The chemical problem at this site is to cover exposed hydrophobic side chains while accommodating the charges around them. The target is a TusA family sulfurtransferase from Alphaproteobacteria, and the site combines a helical patch of methionine, leucine and isoleucine with nearby acidic and basic residues. Burying nonpolar surface is generally favorable, but taking water away from a charge is costly unless a partner replaces it.

Target sequence: MQLDVSGHKCPIPVLRLRRIMEKMKPGHYVELKATDMMTLIDIPNFCRETGQKLVHTTETDKYIIFVIEKC

The starting binder is a nanobody of 121 residues: DVQLQESGGGSVQAGGSLTLSCTASGLSSSYDFMGWYRQAPGKERELIATITRDGNTRYKDSVQGRFIITRDNTGDNTKSTVTLQMNRLKPEDTAVYYCNTADYSTGKRTWGQGTRVTVSS

Modelled complex:
């Protein structure tokens, strides 16, 4: 599933990710799209704190793309 | 246009200290983030320290407790100076250090040209 939080400043990206992942079944993935650079710190921290797997992070010229597996 | 200028790089022996500086101009209100990245030879660029306009800081584990990021905003919010105090330097800290800011609303990023830090064993 995809979650677009572009244009939003911290803490909104991580709060929306938390809300979505609470409803997800294990083994499913979310692709998170962000523009706030603080997500490079906040998203890995969220995954570590909640036991979710941060599968991949891609930085482009404009966006940061996170792939996160619900565990 | 946002402009960034770095300074303070150089060579130092292991255990030493350096202070990096980044002056920013042309900022708008959505340029809240300022940060330092580094790129060692053959490695990907990594974000190591960040600071917001309100002074909230975050660090990568590899530099936590050794590096201190600070920020001084001028009175008109279009300018900032960000400083990275690097203590107890290790050879692994050898890299080109880049200052960065980004507009969180659009994702537009601005990078400095980099300043080289070399730490000798």
């Amino acid at each position: 599933m995809q979650l677009d939080v572009s244009g939003h400043k911290c803490p909104i990206p991580v709060l929306r990710l938390r809300r979505i992942m609470e409803k997800m079944k294990p083994g499913h993935y979310v692709e998170l799209k962000a523009t706030d650079m603080m997500t490079l710190i906040d998203i890995p921290n969220f995954c570590r704190e909640t036991g979710q797997k941060l599968v991949h992070t891609t930085e482009t010229d404009k966006y940061i793309i996170f792939v996160i597996e619900k565990c | 246009d946002v402009q960034l200028q770095e300074s303070g790089g150089g060579s130092v022996q292991a255990g030493g200290s350096l202070t990096l500086s980044c002056t920013a101009s042309g900022l708008s209100s959505s340029y809240d983030f300022m940060g330092w990245y580094r790129q060692a030879p053959g490695k990907e660029r990594e974000l190591i320290a960040t600071i917001t306009r309100d002074g909230n800081t975050r660090y990568k584990d590899s530099v936590q407790g050794r590096f201190i990021i600070t920020r001084d905003n001028t009175g008109d919010n279009t300018k900032s100076t960000v400083t990275l105090q690097m203590n107890r330097l290790k050879p692994e800290d050898t890299a080109v250090y880049y200052c960065n800011t980004a507009d969180y609303s659009t994702g537009k990023r601005t990078w400095g040209q980099g300043t080289r830090v070399t730490v000798s064993s």

All structures and binding effects described here are computed, and none has been measured. Residues are numbered sequentially along each chain, without an antibody numbering scheme.

In the starting model, the binder's Phe33, Tyr37, Ala102 and Arg109 surround target Met37, and its Leu47 rests against target Leu40 and Ile41. Binder Arg58 and Arg109 form salt bridges with target Asp42 and Glu59, respectively, while binder Tyr104 meets the target's loops. Each trial mutates the incumbent, the best design so far, and is compared with it.

## Trial 1: D32Q

D32Q, in CDR1, is predicted to diminish binding. Binder Asp32 only grazes target Lys9, and the glutamine variant has no reliable pose. Removing a negative charge near the lysine may cost some attraction, which can act even without close contact.

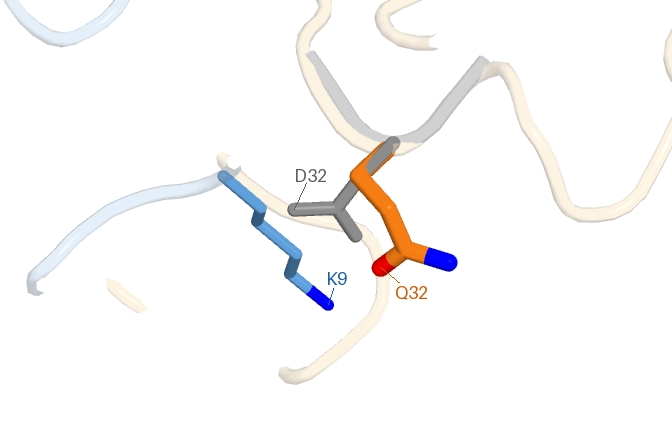
D32Q near target Lys9, overlaid on the earlier design's pose, with the old side chain gray, the new one orange and the target's residues blue. Dashes in these pictures mark polar contacts in a single prediction; the text goes by what most predictions agree on, which may be fewer bonds.

## Trial 2: A102L

The CDR3 mutation A102L diminishes predicted binding. The methyl group of binder Ala102 sits against target Met37, whereas the leucine variant cannot be placed with confidence. Leucine suits methionine chemically, so a lack of room is the more plausible explanation.

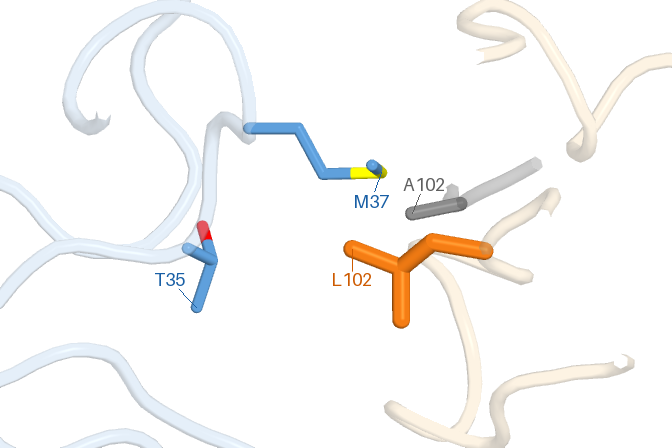
A102L with target Thr35 and Met37.

## Trial 3: R58Q+Y104E

Together, R58Q+Y104E are predicted to diminish binding. In CDR2, Arg58 lies along target Met38 and Ile41 and pairs with Asp42. In CDR3, Tyr104 contacts target Lys9 and Asp36 and makes a backbone hydrogen bond to Thr35. The variant's contacts are uncertain. Glutamine cannot form the salt bridge, and glutamate could bring a negative charge near target Asp36, but the two effects cannot be separated here.

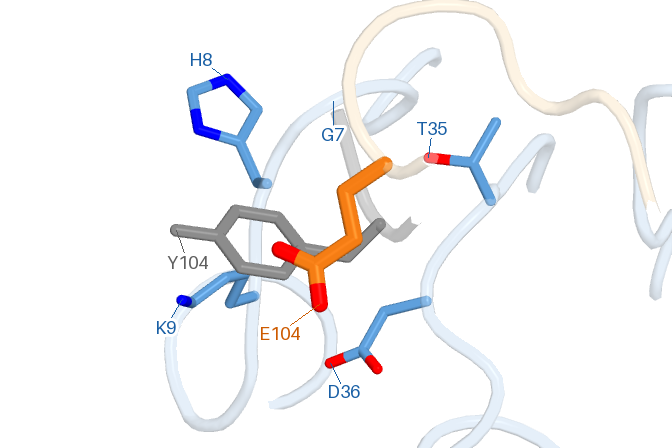
Y104E with target Gly7, His8, Lys9, Thr35 and Asp36.

## Trial 4: R58G

R58G is also predicted to diminish binding. Glycine removes the whole side chain that covers target Met38 and Ile41 and reaches Asp42, and no dependable pose emerges. Arginine probably suits this spot because its hydrocarbon stem can cross nonpolar surface while its charged tip meets the acid.

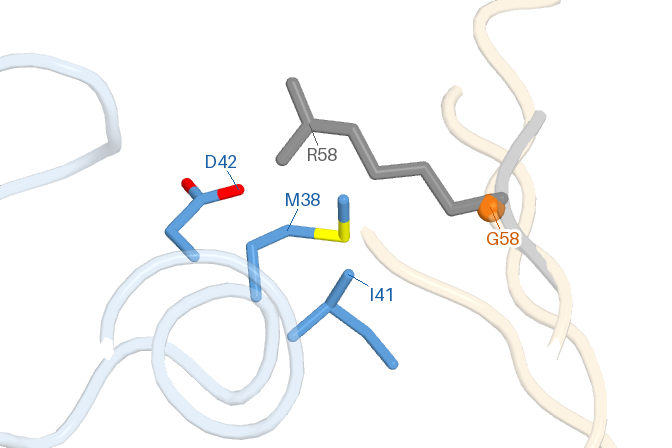
R58G laid onto the earlier design's pose, with target Met38, Ile41 and Asp42.

## Trial 5: R109H

Predicted binding diminishes with R109H in CDR3. Binder Arg109 touches target Met37 and forms a salt bridge with Glu59 on a strand; where the histidine would sit is unclear. Being shorter and mostly uncharged at neutral pH, histidine is probably a poor partner for that glutamate.

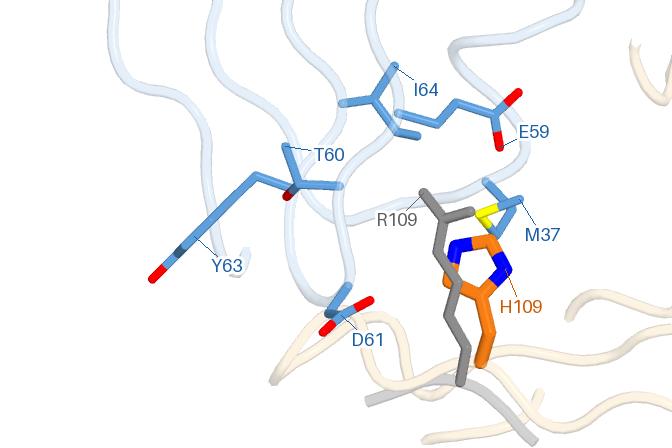
R109H with target Met37, Glu59, Thr60, Asp61, Tyr63 and Ile64.

## Trial 6: T50D

T50D, in CDR2, is expected to diminish binding. Binder Thr50 lies at the fringe of target Met38 and Ile41, and the aspartate variant yields no trustworthy arrangement. A carboxylate beside these nonpolar residues would likely lose water without gaining a compensating partner.

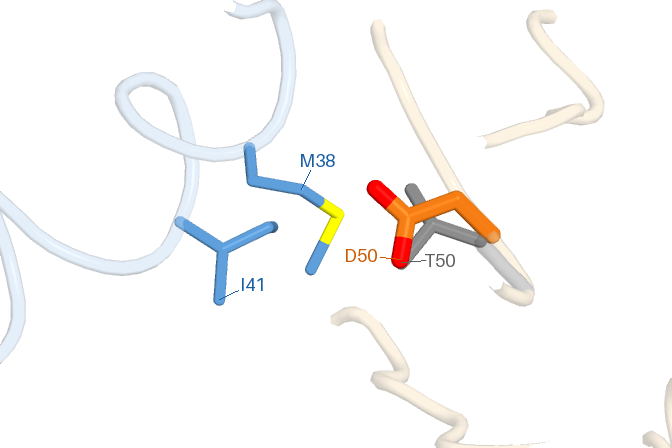
T50D superimposed on the earlier design's pose, with target Met38 and Ile41.

## Trial 7: N100W+T106N

The CDR3 pair N100W+T106N is predicted to diminish binding. Binder Asn100 makes only marginal contact with target Met37, as does binder Thr106 with target Thr35 and Lys62. The variant's position is unresolved. Tryptophan may crowd the methionine, although either mutation could be responsible.

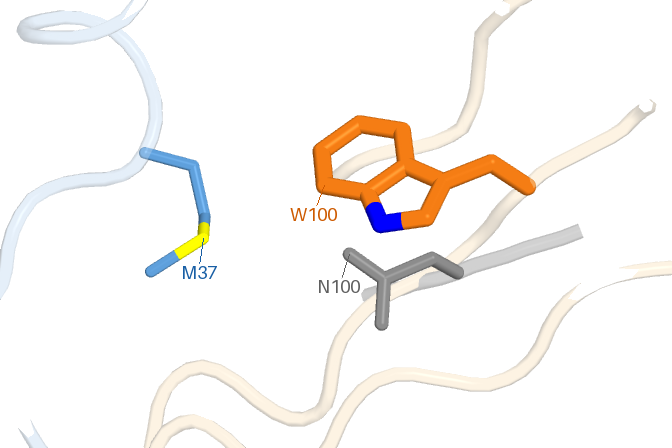
N100W beside target Met37.

## Trial 8: T50I+T52R

T50I+T52R leaves predicted binding about the same. Both CDR2 threonines skim target Met38, and Thr50 also brushes target Ile41. Isoleucine should match this surface better than aspartate does, but without a credible pose the contacts explain little. The mutations could each be neutral or could offset one another.

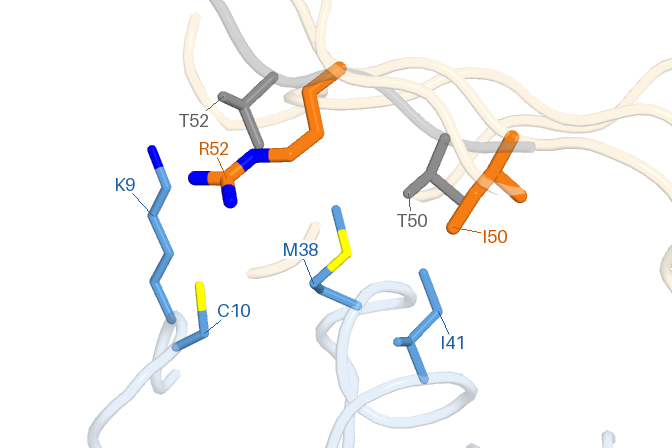
T50I+T52R with target Lys9, Cys10, Met38 and Ile41.

## Trial 9: F33L

With F33L in CDR1, computed binding is essentially unchanged. Leucine contacts target Met37 and Met38 just as phenylalanine does, suggesting that the aromatic ring is dispensable. Binder Tyr37 gains a hydrogen bond to target Glu59, and binder Asn100 settles against target Met37, yet these additions bring no net advantage.

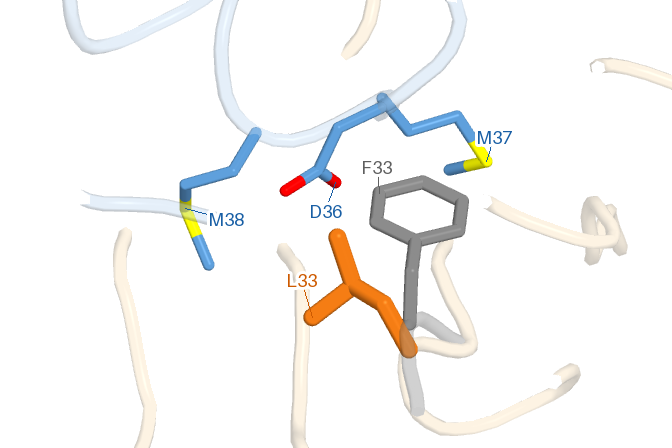
F33L with target Asp36, Met37 and Met38.

## Trial 10: G107F

G107F makes little difference to predicted binding, so the starting design remains the incumbent. Gly107, in CDR3, lightly touches the target loop residues Thr35, Asp61 and Lys62. The phenylalanine variant cannot be positioned reliably, and these polar neighbors may offer a ring little to bury.

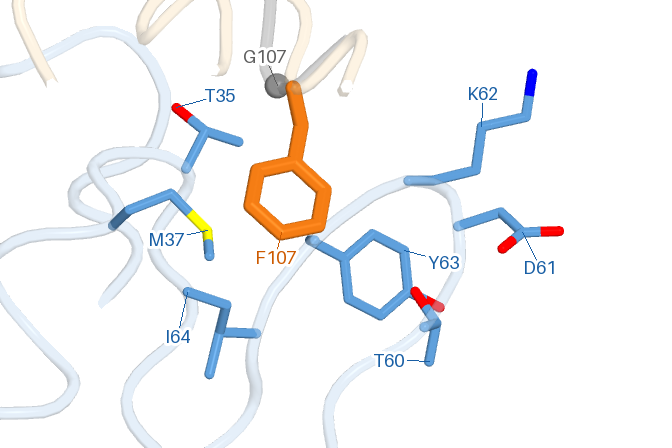
G107F with target Thr35, Met37, Thr60, Asp61, Lys62, Tyr63 and Ile64.

## Trial 11: F33T

F33T is predicted to boost binding and is carried forward. Binder Thr33 keeps the contact with target Met37 but gives up the one with Met38. Elsewhere, binder Tyr37 gains a hydrogen bond to target Glu59, and binder Tyr104 meets target Gly7. A smaller, more polar residue may let neighboring parts of the binder seat better. The Tyr37 bond is unlikely to be the whole reason, since it also appears with F33L.

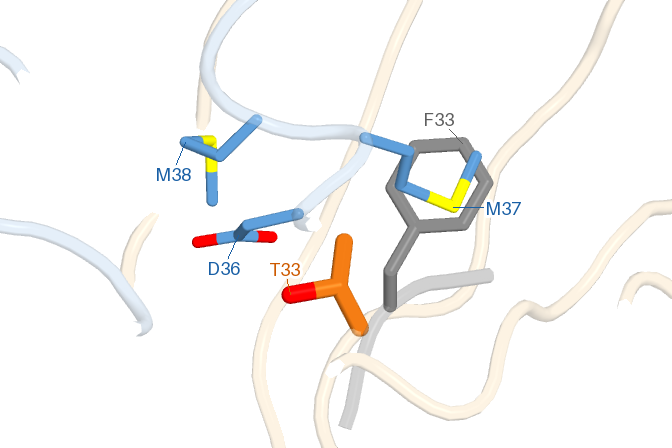
F33T with target Asp36, Met37 and Met38.

## Trial 12: T101I+S105T

Predicted binding holds steady with T101I+S105T, and the pair is not kept. Before and after, CDR3 position 101 scarcely reaches target Met37, and position 105 scarcely reaches target Gly7. Binder Leu47 and Thr50 both gain contact with Met37, which shows that extra contacts need not improve a prediction.

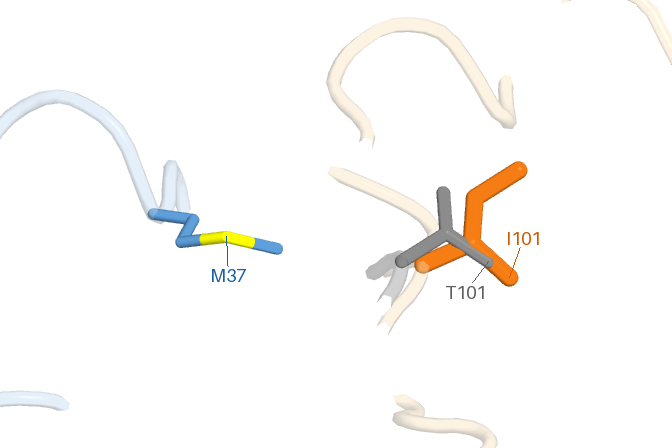
T101I beside target Met37.

## Trial 13: T101N

T101N is predicted to diminish binding. Binder Thr101 has only a glancing contact with target Met37, and the asparagine variant lacks a convincing pose. So slight a contact does not explain the loss, though an effect on the shape of CDR3 in this particular sequence is possible.

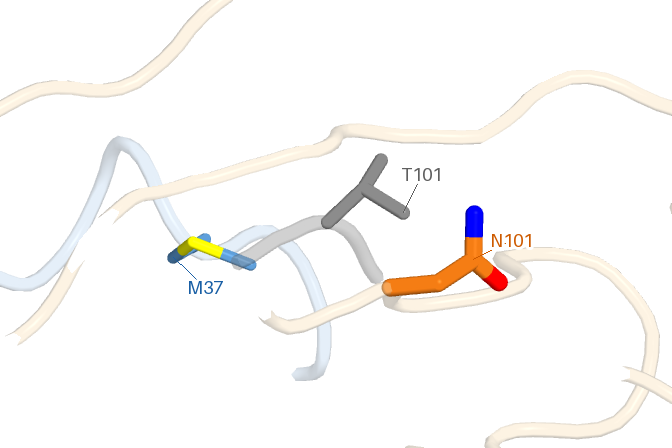
T101N beside target Met37.

## Trial 14: T52N

The CDR2 mutation T52N boosts predicted binding and joins F33T in the incumbent. Where threonine only brushes target Met38, asparagine rests against it. Its amide extends farther from the backbone and may restore some of the coverage of Met38 given up with F33T.

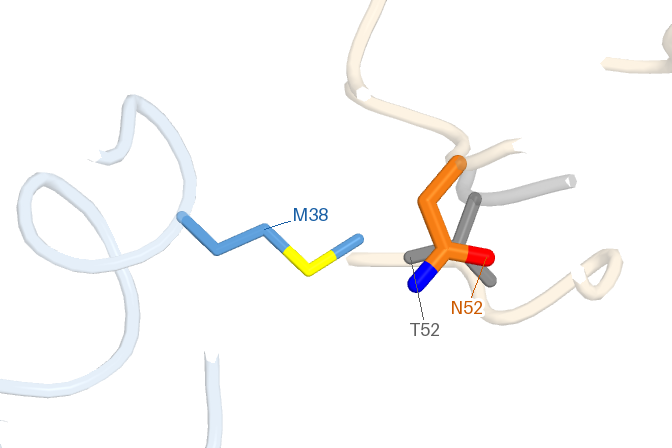
T52N beside target Met38.

## Trial 15: R58H

R58H is predicted to diminish binding sharply. In the incumbent, Arg58 lies against target Met38, Ile41 and Asp42 and forms a salt bridge with the last. The histidine variant has no well-defined placement. Together with the glycine result, and consistent with the pair containing glutamine, this suggests that the position needs arginine's combination of reach and charge.

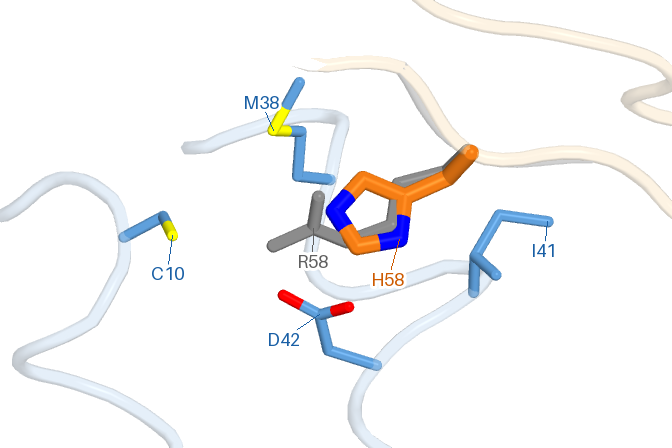
R58H laid onto the earlier design's pose, with target Cys10, Met38, Ile41 and Asp42.

## Trial 16: T33F

The reversion T33F diminishes predicted binding, so threonine stays. Either residue contacts target Met37. With phenylalanine, binder Thr50 gains contact with target Met38, and binder Arg109 with target Met37. However, the binder loses the hydrogen bond from Tyr37 to target Glu59, along with the packing of Asn52 against target Met38 and of Arg58 against target Asp42. The ring appears to alter how the wider interface fits, which supports the reading of trial 11.

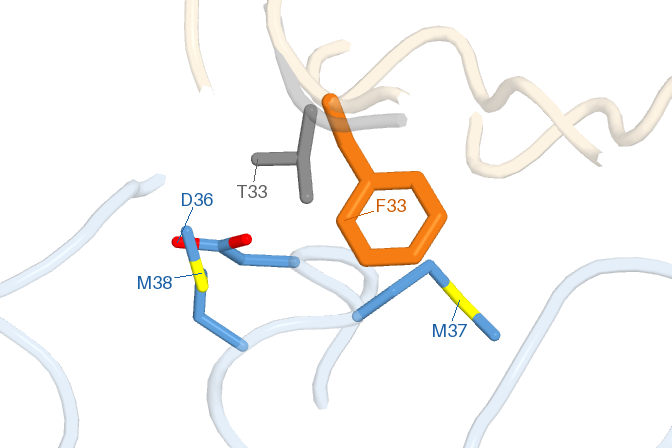
T33F with target Asp36, Met37 and Met38.

## Trial 17: T101N+A102G

T101N+A102G is predicted to boost binding greatly, and both mutations enter the incumbent. Their own contacts hardly change: both CDR3 positions still graze target Met37, and position 102 loses a faint contact with target Thr35. Elsewhere, binder Leu47 gains contact with target Met37, and binder Thr50 with target Met38. Binder Asp54 takes over a salt bridge to target Lys9 that binder Asp32 makes in the previous incumbent, while binder Tyr104 stops packing against target Gly7.

Glycine may give the loop room or flexibility to reseat, which would fit the predicted loss with the bulkier A102L. T101N alone is unfavorable in trial 13, so context seems to matter. That trial lacks T52N, however, and A102G is never tested alone, so the credit belongs to the pair.

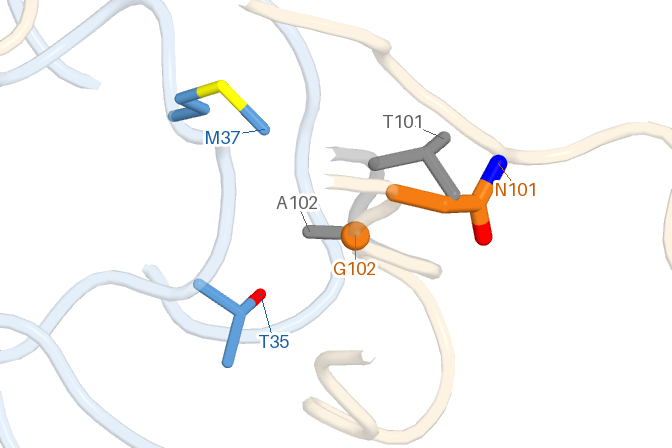
T101N+A102G with target Thr35 and Met37.

## Trial 18: T106S

T106S has no appreciable effect on predicted binding, and the incumbent stands. Threonine and serine at this CDR3 position both just reach target Lys62, so the methyl group that distinguishes them probably contributes little.

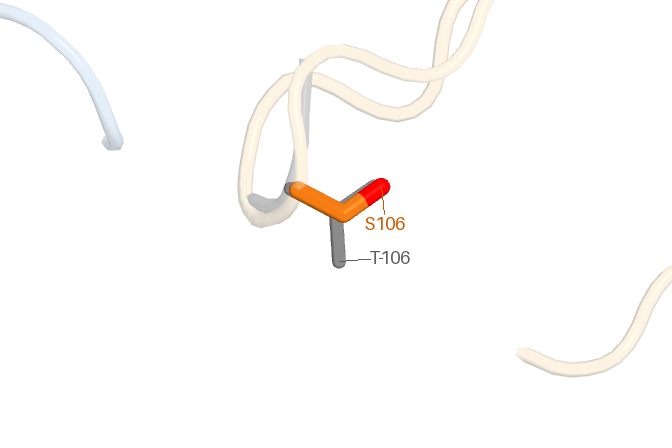
T106S, with no target residue close enough to be drawn.

## What the predictions favor

The best design overall carries F33T+T52N+T101N+A102G and is predicted to bind far better than the starting nanobody: DVQLQESGGGSVQAGGSLTLSCTASGLSSSYDTMGWYRQAPGKERELIATINRDGNTRYKDSVQGRFIITRDNTGDNTKSTVTLQMNRLKPEDTAVYYCNNGDYSTGKRTWGQGTRVTVSS

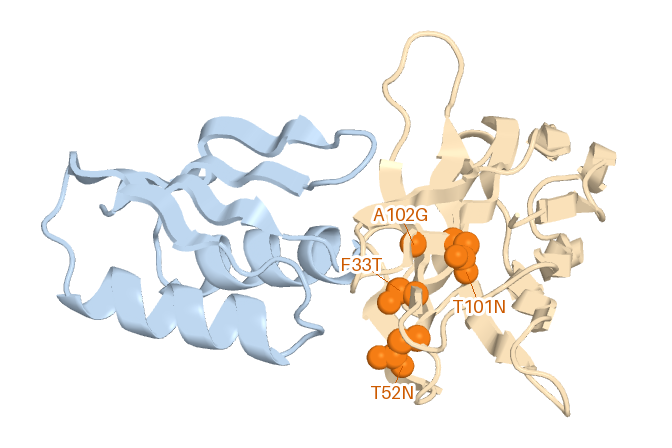
The whole final complex, with the target pale blue, the binder pale orange and the side chains that differ from the start as orange spheres.

This design's interface is modelled with confidence, and it favors covering the target's hydrophobic patch with several modest side chains. Binder Thr33 and Thr50 contact target Met37 and Met38, with Thr33 also hydrogen bonding to target Asp36. Binder Asn52 adds cover on Met38, and framework Leu47 spans target Met37, Leu40 and Ile41. In CDR3, the predictions favor Asn101 and Gly102 together, apparently through an indirect effect on fit.

Around the patch, the models favor complementary charges and hydrogen bonds. The best supported are binder Arg58 with target Asp42 and binder Arg109 with target Glu59. Binder Asp54 pairs with target Lys9, framework Asp61 pairs with target Arg48, and framework Tyr37 hydrogen bonds to target Glu59, though no trial mutates these three. Binder Tyr104 lies across target Lys9, Thr35 and Asp36, with backbone hydrogen bonds to Gly7 and Thr35.

The predictions argue against replacing either arginine with a shorter, neutral residue, putting an acid at binder position 50 or enlarging position 102. They also disfavor restoring phenylalanine at 33 and, at least in the starting design, neutralizing Asp32. The favored binder keeps compact side chains beside the two methionines and uses long, positively charged ones to reach the flanking acids.